# Designing a nanobody against dTDP-4-dehydrorhamnose 3,5-epimerase

A negatively charged glutamate sits in a loop of our target, dTDP-4-dehydrorhamnose 3,5-epimerase from unclassified Betaproteobacteria. The site around it also takes in several strands and a loop near the N-terminus. Our binder is a 124-residue nanobody. All structures and outcomes here come from computational prediction, with no assay behind them.

Target sequence: MKCSNLGVFTEVKVIQNTIHEDKRGFFLEAFNKKILFKYLSEEINFVQDNHSRSKKGVIRGLHFQRNPFAQAKLIRVTKGAILDVVVDIRLTSKNFGKWASIEINEKNAYMLFIPEGFAHGFLTIENNTDVLYKTNNFYTPDSDGSLLWNDPDIGINWELKSYKIENPIISKKDRNALNLGELNEKKLLFP

Starting binder: QVQLVESGGGSVQAGGSLRLSCAASGSTSSITTMAWFRQAPGKGREGVAVINFNTYYADAVKGRFTISQDNAKNTLYLQMNSLKPEDTAMYYCAAVNSFFGFSQSLNPDNYAYWGQGTQVTVSS

Predicted structure:
């Protein structure tokens, strides 16, 4: 297992699993607390596992959950591929409003650790893509938050042209999310 | 501290091939992303090819250039085939301690370490 930073963020970790292959297929340890905590410098108590399946062109996000029910996430893809995106929404961070992305697919088997204080989303770049992720807090509807996927002040490049996606498929909720400035004005971000 | 030294540049006729090398030394164990950039006179540096776990190529070189690395020798390579006069540039090796998605990995501002460059000249 190797662990590296994502973009400018020292807090967001890309985890490269050791894959053991033979003629029968492969084996990997998708979650090993002992190994993971060595790289994270803190213990995380994951309490909920989520699973989505999406077709090519779907964008889900950007999502977060507000304090005191903030979520850290451990993301993996078991089938297909995504472009995963994170945005720093901590008001006192030197990286506030900055973003980073990485392609995660079944072939590279990367995992992405996203700490609390980041908004998260992804573009599905293959049909029938399965995204599995762990969270350290239960889903809490009253604390649920959304950040506009195409906020021009953040300037996320979703690589739509490169992936030959003309019109991404986005839920009504995600299309109508507040932008970063509006969330800040309403005091809905992290300190 | 990481040091990067390019080699393998030179002059070649259109349609020819060259292989660039980049030797990395110093504190290389933390390097996660390496790339080739190029700069023609009077232009900005543009991304050519990137390697971390994935490989990425600029559209202008796709199918003609191949990036690879030999971790045992701490060396990055760029095999350049079917060279065109438009490929004439100073070629730079770059490295950084972070992963980036494709478009961000082509941005020279995201790289911490740079070589001195090696000139490639393609004549018609």

Numbering runs sequentially along each chain, with no antibody scheme. Changes always refer to the binder, whose recognition loops are CDR1, CDR2 and CDR3. Each mutant is built on the baseline, the best design so far, and compared with it.

## CDR3 and the strands it meets

Q: Is F53L/F99N/S103T predicted to make this a weaker binder?

A: Yes, weaker in the prediction, so the baseline stays. In the starting binder, Phe53 of CDR2 rests on target Asn108 and Tyr110. In CDR3, Phe99 lies against target Ser4, Val14, Gln16, Ile102 and Tyr110 and pairs its backbone with Asn5 and Gly7, while Ser103 hydrogen-bonds to target Glu159. The mutant has no reliable placement. Trading a ring for a small polar amide on a partly greasy patch is a plausible cause, but the changes cannot be separated.

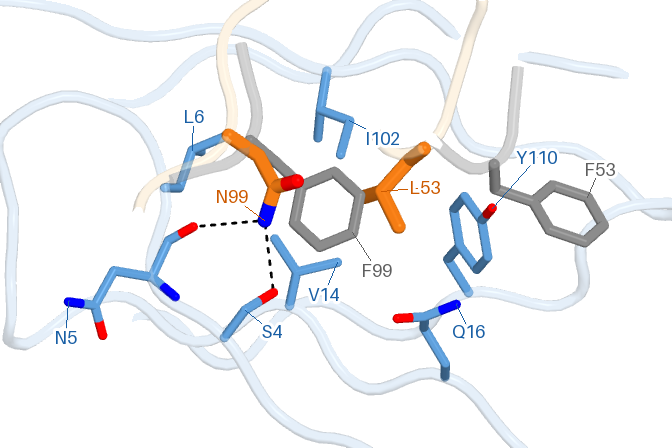
F99N and F53L near target Val14, Ile102 and Tyr110, with old side chains gray, new ones orange and target residues blue. Only one of the repeated predictions is pictured each time, with dashes for its possible hydrogen bonds; the text goes by what most predictions agree on, which may be fewer bonds.

Q: Were the binder to carry F100L/Q104M, how would it fare?

A: Likely worse than the baseline, which we keep. Binder Phe100 covers target Gly7, and binder Gln104 leans on target Trp99 while hydrogen-bonding to its backbone. The mutant cannot be placed with confidence. Leucine lacks a flat face to lay over glycine and methionine lacks glutamine's amide, so either loss could matter.

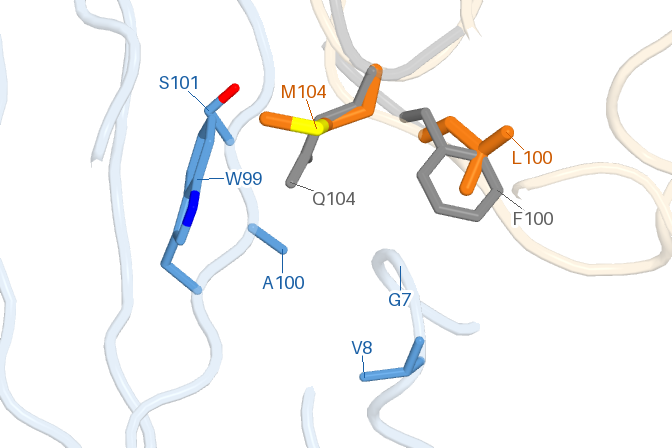
Q104M and F100L laid onto the earlier pose, near target Gly7 and Trp99.

Q: Will F99Y/F102R let the binder engage the target more strongly?

A: Yes, more strongly by prediction, and this becomes the baseline. Binder Phe102 merely rested against target Glu159, whereas Arg102 forms a salt bridge with it. Binder Tyr99 keeps the backbone pairing with target Asn5 and Gly7, adds a backbone hydrogen bond to Ser4, and sits against Leu6, Val14 and Ile102. Matching the glutamate's charge is an attractive explanation, though tyrosine may share the credit.

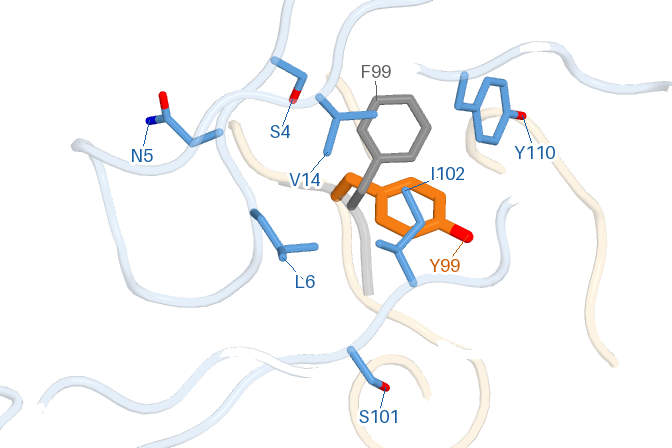
F99Y among target Ser4, Asn5, Leu6, Val14 and Ile102.

Q: Does S98I/N110M cost us anything in predicted binding?

A: Yes, a great deal, and neither change is kept. In CDR3, Ser98 hydrogen-bonds to the backbone of target Asn5 and Gly7, while binder Asn110 only grazes target Val8. No dependable pose emerges for the mutant. Isoleucine's branched hydrocarbon cannot replace those hydrogen bonds, which makes it the likelier culprit.

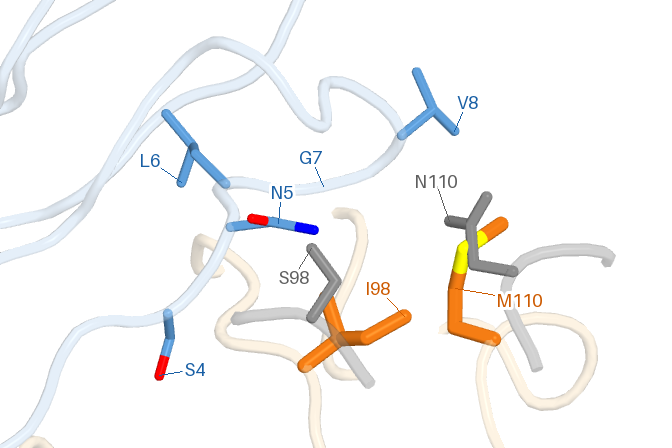
S98I and N110M beside target Asn5, Gly7 and Val8.

Q: Does the Y99D/Q104V mutant retain less predicted affinity than the baseline?

A: Yes, far less, with no trustworthy pose, so we drop it. Aspartate would put a charge where binder Tyr99 meets the hydrophobic target residues Leu6, Val14 and Ile102. Valine cannot reproduce the hydrogen bond from binder Gln104 to the backbone of target Trp99. Both are plausible liabilities.

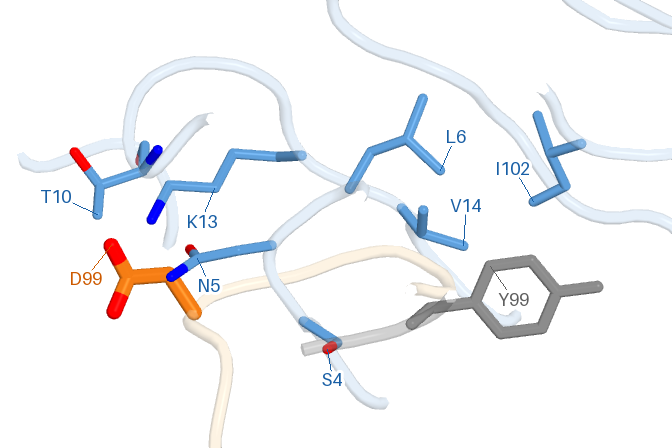
Y99D laid onto the earlier pose, near target Leu6, Val14 and Ile102.

Q: Might N97E/S98N/F100Y make this a weaker binder?

A: Not weaker; it is predicted to be stronger, and all three CDR3 changes carry forward. Binder Asn98 keeps serine's hydrogen bond to the backbone of target Gly7, though not the one to Asn5. Binder Tyr100 covers target Gly7 as phenylalanine did, and binder Glu97, like the asparagine before it, only brushes target Ser4. The chemistry is largely preserved, and the contacts do not explain the gain.

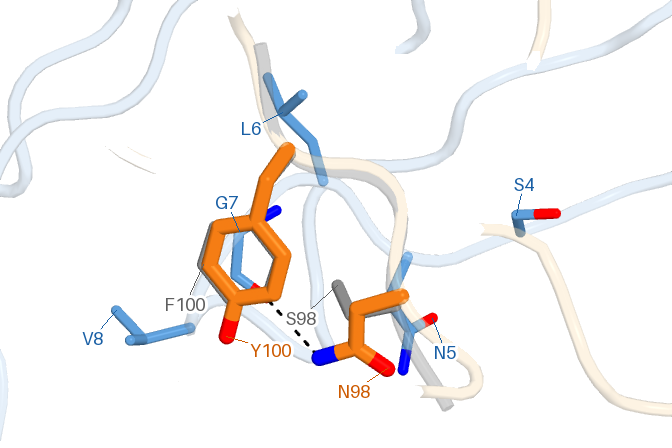
S98N and F100Y beside target Asn5 and Gly7.

## CDR1, CDR2 and their CDR3 neighbors

Q: How would the binder fare with S29D/S105A?

A: Likely better than the baseline, which it replaces. Ser29 in CDR1 only skimmed target Lys2, and Asp29 has no stable contact. Neither residue at CDR3 position 105 has one either. Elsewhere, binder Asn52 gains a backbone hydrogen bond to target Tyr110, and binder Arg102 gains a hydrogen bond to target Ser162. The benefit may be indirect, through how the loops settle.

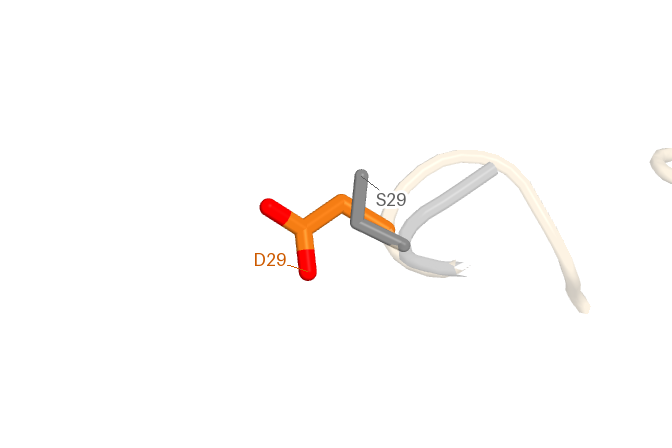
S29D, with no target residue near enough to be drawn.

Q: Will N52T/S103A give stronger engagement with the target?

A: No, predicted binding is much weaker, and the baseline stands. In CDR2, Thr52 loses the hold that asparagine had on target Tyr110. Binder Ala103 still touches target Asn157 and Glu159 and keeps a backbone bond to the latter, but serine's side-chain hydrogen bonds to both are gone. A backbone pairing gained between binder Gly101 and target Ser101 does not compensate. The missing hydroxyl probably matters, although position 52 could contribute too.

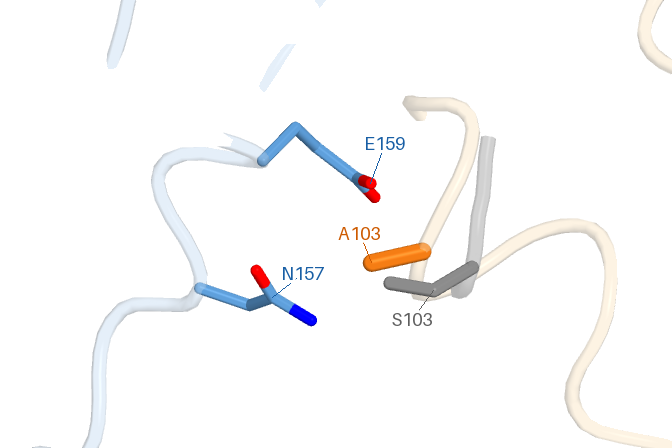
S103A facing target Asn157 and Glu159.

Q: Is there a predicted cost in binding from T32Q/N98L?

A: Yes, a large one, so the mutant is set aside. Thr32 of CDR1 rests on target Ser4, and binder Asn98 touches target Asn5 and hydrogen-bonds to the backbone of Gly7. The mutant's position is uncertain. Leucine is close to asparagine in size but has no polar group, echoing the earlier isoleucine at 98.

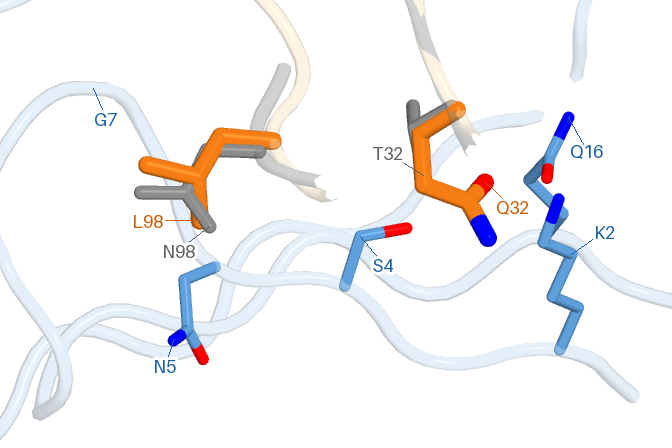
N98L and T32Q laid onto the earlier pose, near target Ser4, Asn5 and Gly7.

Q: Does T32Q/N52D/N54T leave the binder with less predicted affinity?

A: No, it holds more, and becomes the baseline. Binder Gln32 adds a hydrogen bond to target Ser4, which threonine only touched. Binder Asp52 lies against target Tyr110 and hydrogen-bonds through its side chain, where asparagine used its backbone. Binder position 54 stays marginal, trading a brush with target Asn108 for one with Glu103. The new polar contacts may explain the gain, and finding Gln32 acceptable here points to Leu98 as the previous mutant's problem.

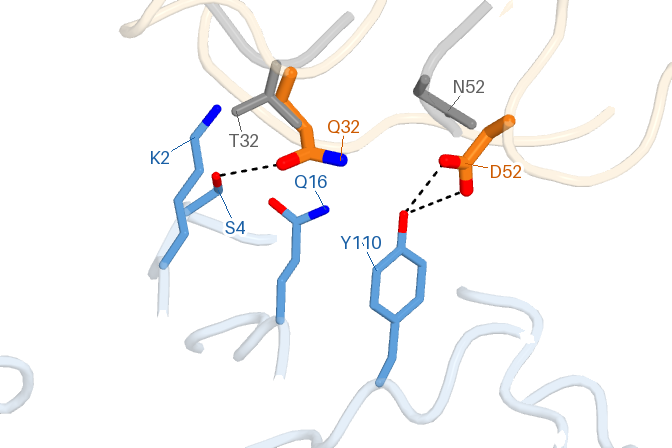
T32Q and N52D with target Lys2, Ser4, Gln16 and Tyr110.

Q: Would T28I/T55P weaken the binder?

A: No, it is predicted to strengthen it, and both changes are kept. Neither position 28 in CDR1 nor 55 in CDR2 makes a lasting target contact, before or after. However, binder Gln32 gains a hydrogen bond to target Gln16, and binder Asn98 now nestles against target Gly7. Proline restricts backbone motion, so loop shaping is a possible reason, but the contacts do not establish it.

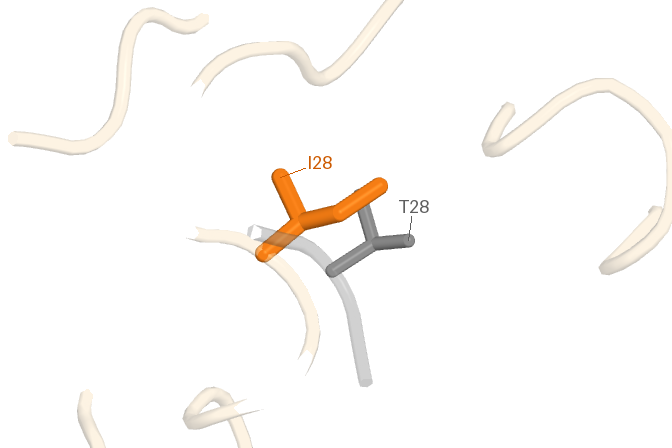
T28I, with no target residue within drawing range.

## The N-terminal segment and the Glu159 loop

Q: If the binder carried N98G/Y99F/Y100F, how would it compare with the baseline?

A: Likely far worse, and it is not adopted. Binder Asn98 and Tyr100 both meet target Gly7, while binder Tyr99 contacts target Leu6, Val14, Ile102 and Tyr110. The mutant finds no convincing pose. The starting design bound in the model with both phenylalanines, so suspicion falls on glycine, which removes a hydrogen-bonding side chain and may loosen CDR3. The lost tyrosine hydroxyls could also count.

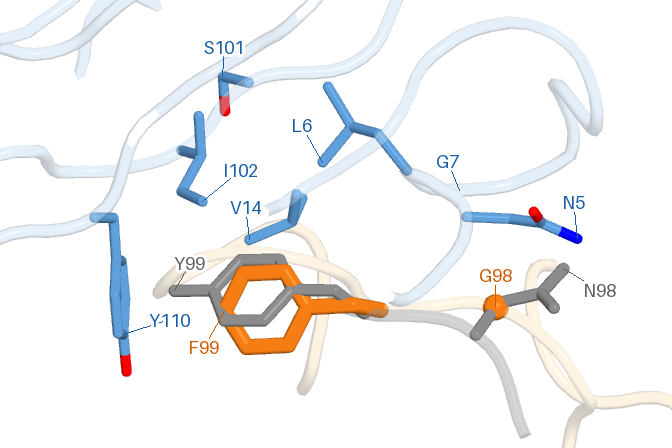
Y99F and N98G near target Asn5, Leu6, Gly7, Val14 and Ile102.

Q: Will I31N/S103D tighten the binder's hold on the target?

A: No, the predicted hold is weaker, so the baseline remains. Ile31 in CDR1 makes a backbone hydrogen bond to target Lys2, which Asn31 hardly reaches. Binder Asp103 still bonds to target Asn157 but loses serine's bonds to Glu159, as repulsion between two carboxylates would suggest. The link from binder Gln32 to target Gln16 also disappears, so the damage may come from both loops.

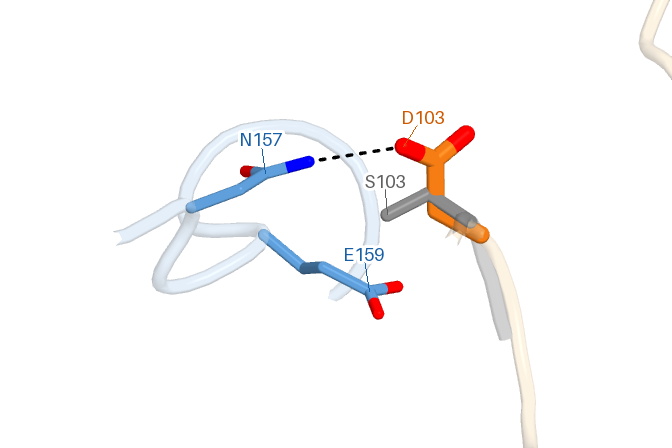
S103D next to target Asn157 and Glu159.

## CDR2 and the aromatic contacts

Q: Do we give up any predicted binding with F53Y/Y56F?

A: No real cost; predicted binding holds about level, and the baseline is unchanged. Binder Tyr53 lies on target Lys107 and Asn108 just as phenylalanine did. Binder Phe56, like tyrosine, only grazes target Glu159, and now Ser162 as well. Both CDR2 rings survive, and their hydroxyls appear to matter little.

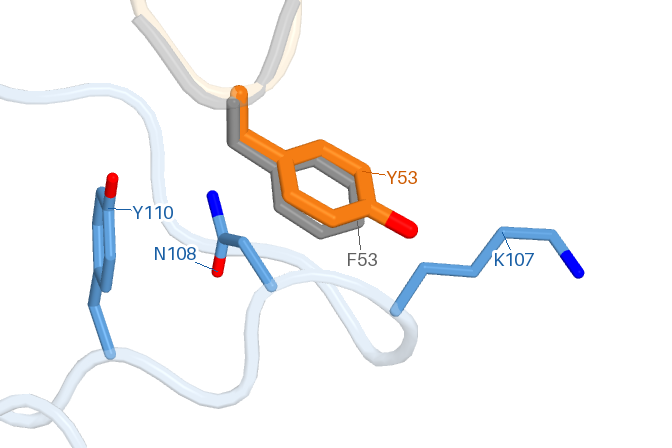
F53Y near target Lys107, Asn108 and Tyr110.

Q: Is the F53L/Y56H/N98Y mutant expected to retain less affinity?

A: Yes, much less, and it is discarded. The changes remove the binder's ring from target Lys107 and Asn108, alter the faint contact at 56, and put a bulky ring where Asn98 bonds to the backbone of target Gly7. No pose is well supported. Tyrosine has a hydroxyl, but probably holds it too far out to stand in for asparagine. Leu53 has now appeared in two losing mutants, though never alone.

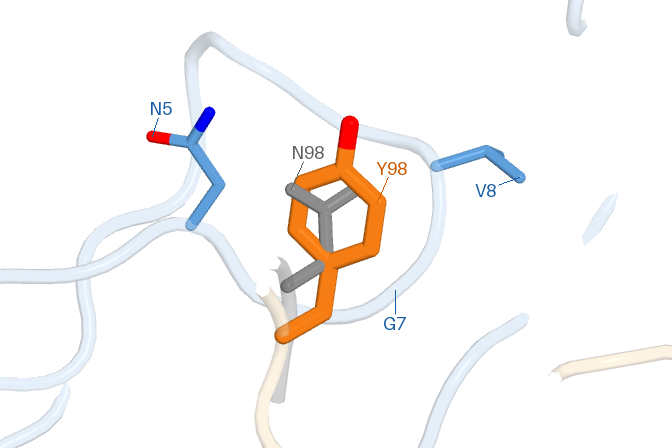
N98Y beside target Asn5, Gly7 and Val8.

Q: Could Y99W/Q104L make this a weaker binder?

A: Yes, far weaker in the prediction, so we keep the baseline. Binder Tyr99 fits against target Leu6, Val14, Ile102 and Tyr110, and binder Gln104 rests on target Trp99, here bonding to the backbone of Ser101. The mutant cannot be positioned reliably. Tryptophan may be too large for the patch, and leucine, like methionine and valine before it, gives up the amide.

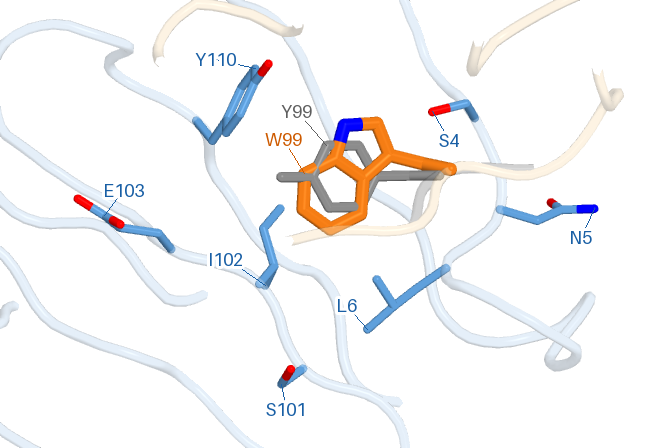
Y99W near target Leu6, Ser101, Ile102 and Tyr110.

Q: Were the binder to carry Y100K/S103D, how would it do?

A: Likely far worse than the baseline, which stays. Lysine replaces the binder's flat ring over target Gly7 with a flexible, charged chain. Aspartate again brings an acid toward target Glu159, where binder Ser103 made hydrogen bonds. With no credible pose, the blame cannot be divided.

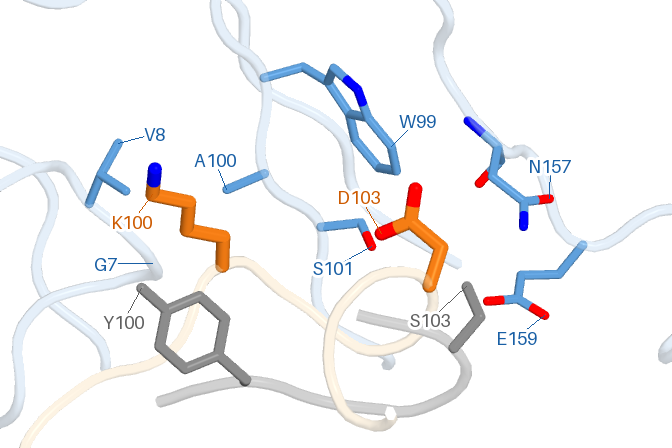
Y100K and S103D laid onto the earlier pose, near target Gly7, Asn157 and Glu159.

## What this target wants

The best design is the baseline reached with T28I/T55P, carrying T28I/S29D/T32Q/N52D/N54T/T55P/N97E/S98N/F99Y/F100Y/F102R/S105A in all. It is predicted to bind far better than the start, with a confidently modelled interface.

Final binder: QVQLVESGGGSVQAGGSLRLSCAASGSIDSIQTMAWFRQAPGKGREGVAVIDFTPYYADAVKGRFTISQDNAKNTLYLQMNSLKPEDTAMYYCAAVENYYGRSQALNPDNYAYWGQGTQVTVSS

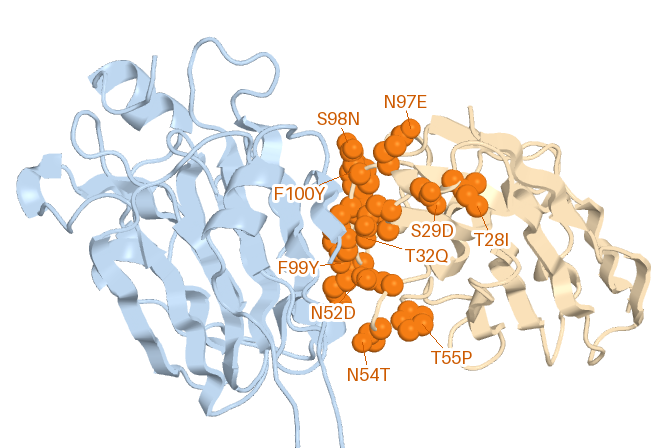
The whole final complex, with the target pale blue, the binder pale orange and side chains that differ from the start as orange spheres.

CDR3 carries most of the interface. The predictions favor a small hydrogen-bonding residue at binder position 98, asparagine or serine, facing the backbone of target Gly7. They favor tyrosine at 99 over the target's Leu6, Val14 and Ile102, with its backbone paired to Asn5 and Gly7, and a ring at 100 covering Gly7.

On the acidic side, they favor binder Arg102, which ends up in salt bridges with target Glu103 and Glu159 and hydrogen-bonds to Ser162 and Tyr163. Binder Ser103 supplies a neutral hydroxyl for target Asn157 and Glu159, and binder Gln104 lies on target Trp99 while bonding to nearby backbone.

In the supporting loops, the favored binder residues are Ile31, whose backbone meets target Lys2; Gln32, reaching target Lys2, Ser4 and Gln16; Asp52, bonding to target Tyr110; and phenylalanine or tyrosine at 53, against target Lys107 and Asn108.

Because every mutant combines changes, each warning is an inference. The predictions argue against glycine or bulky hydrophobic residues at binder position 98, small polar residues or tryptophan at 99, losing the ring at 53 or 100, alanine or an acid at 103, and hydrophobic replacements for Gln104.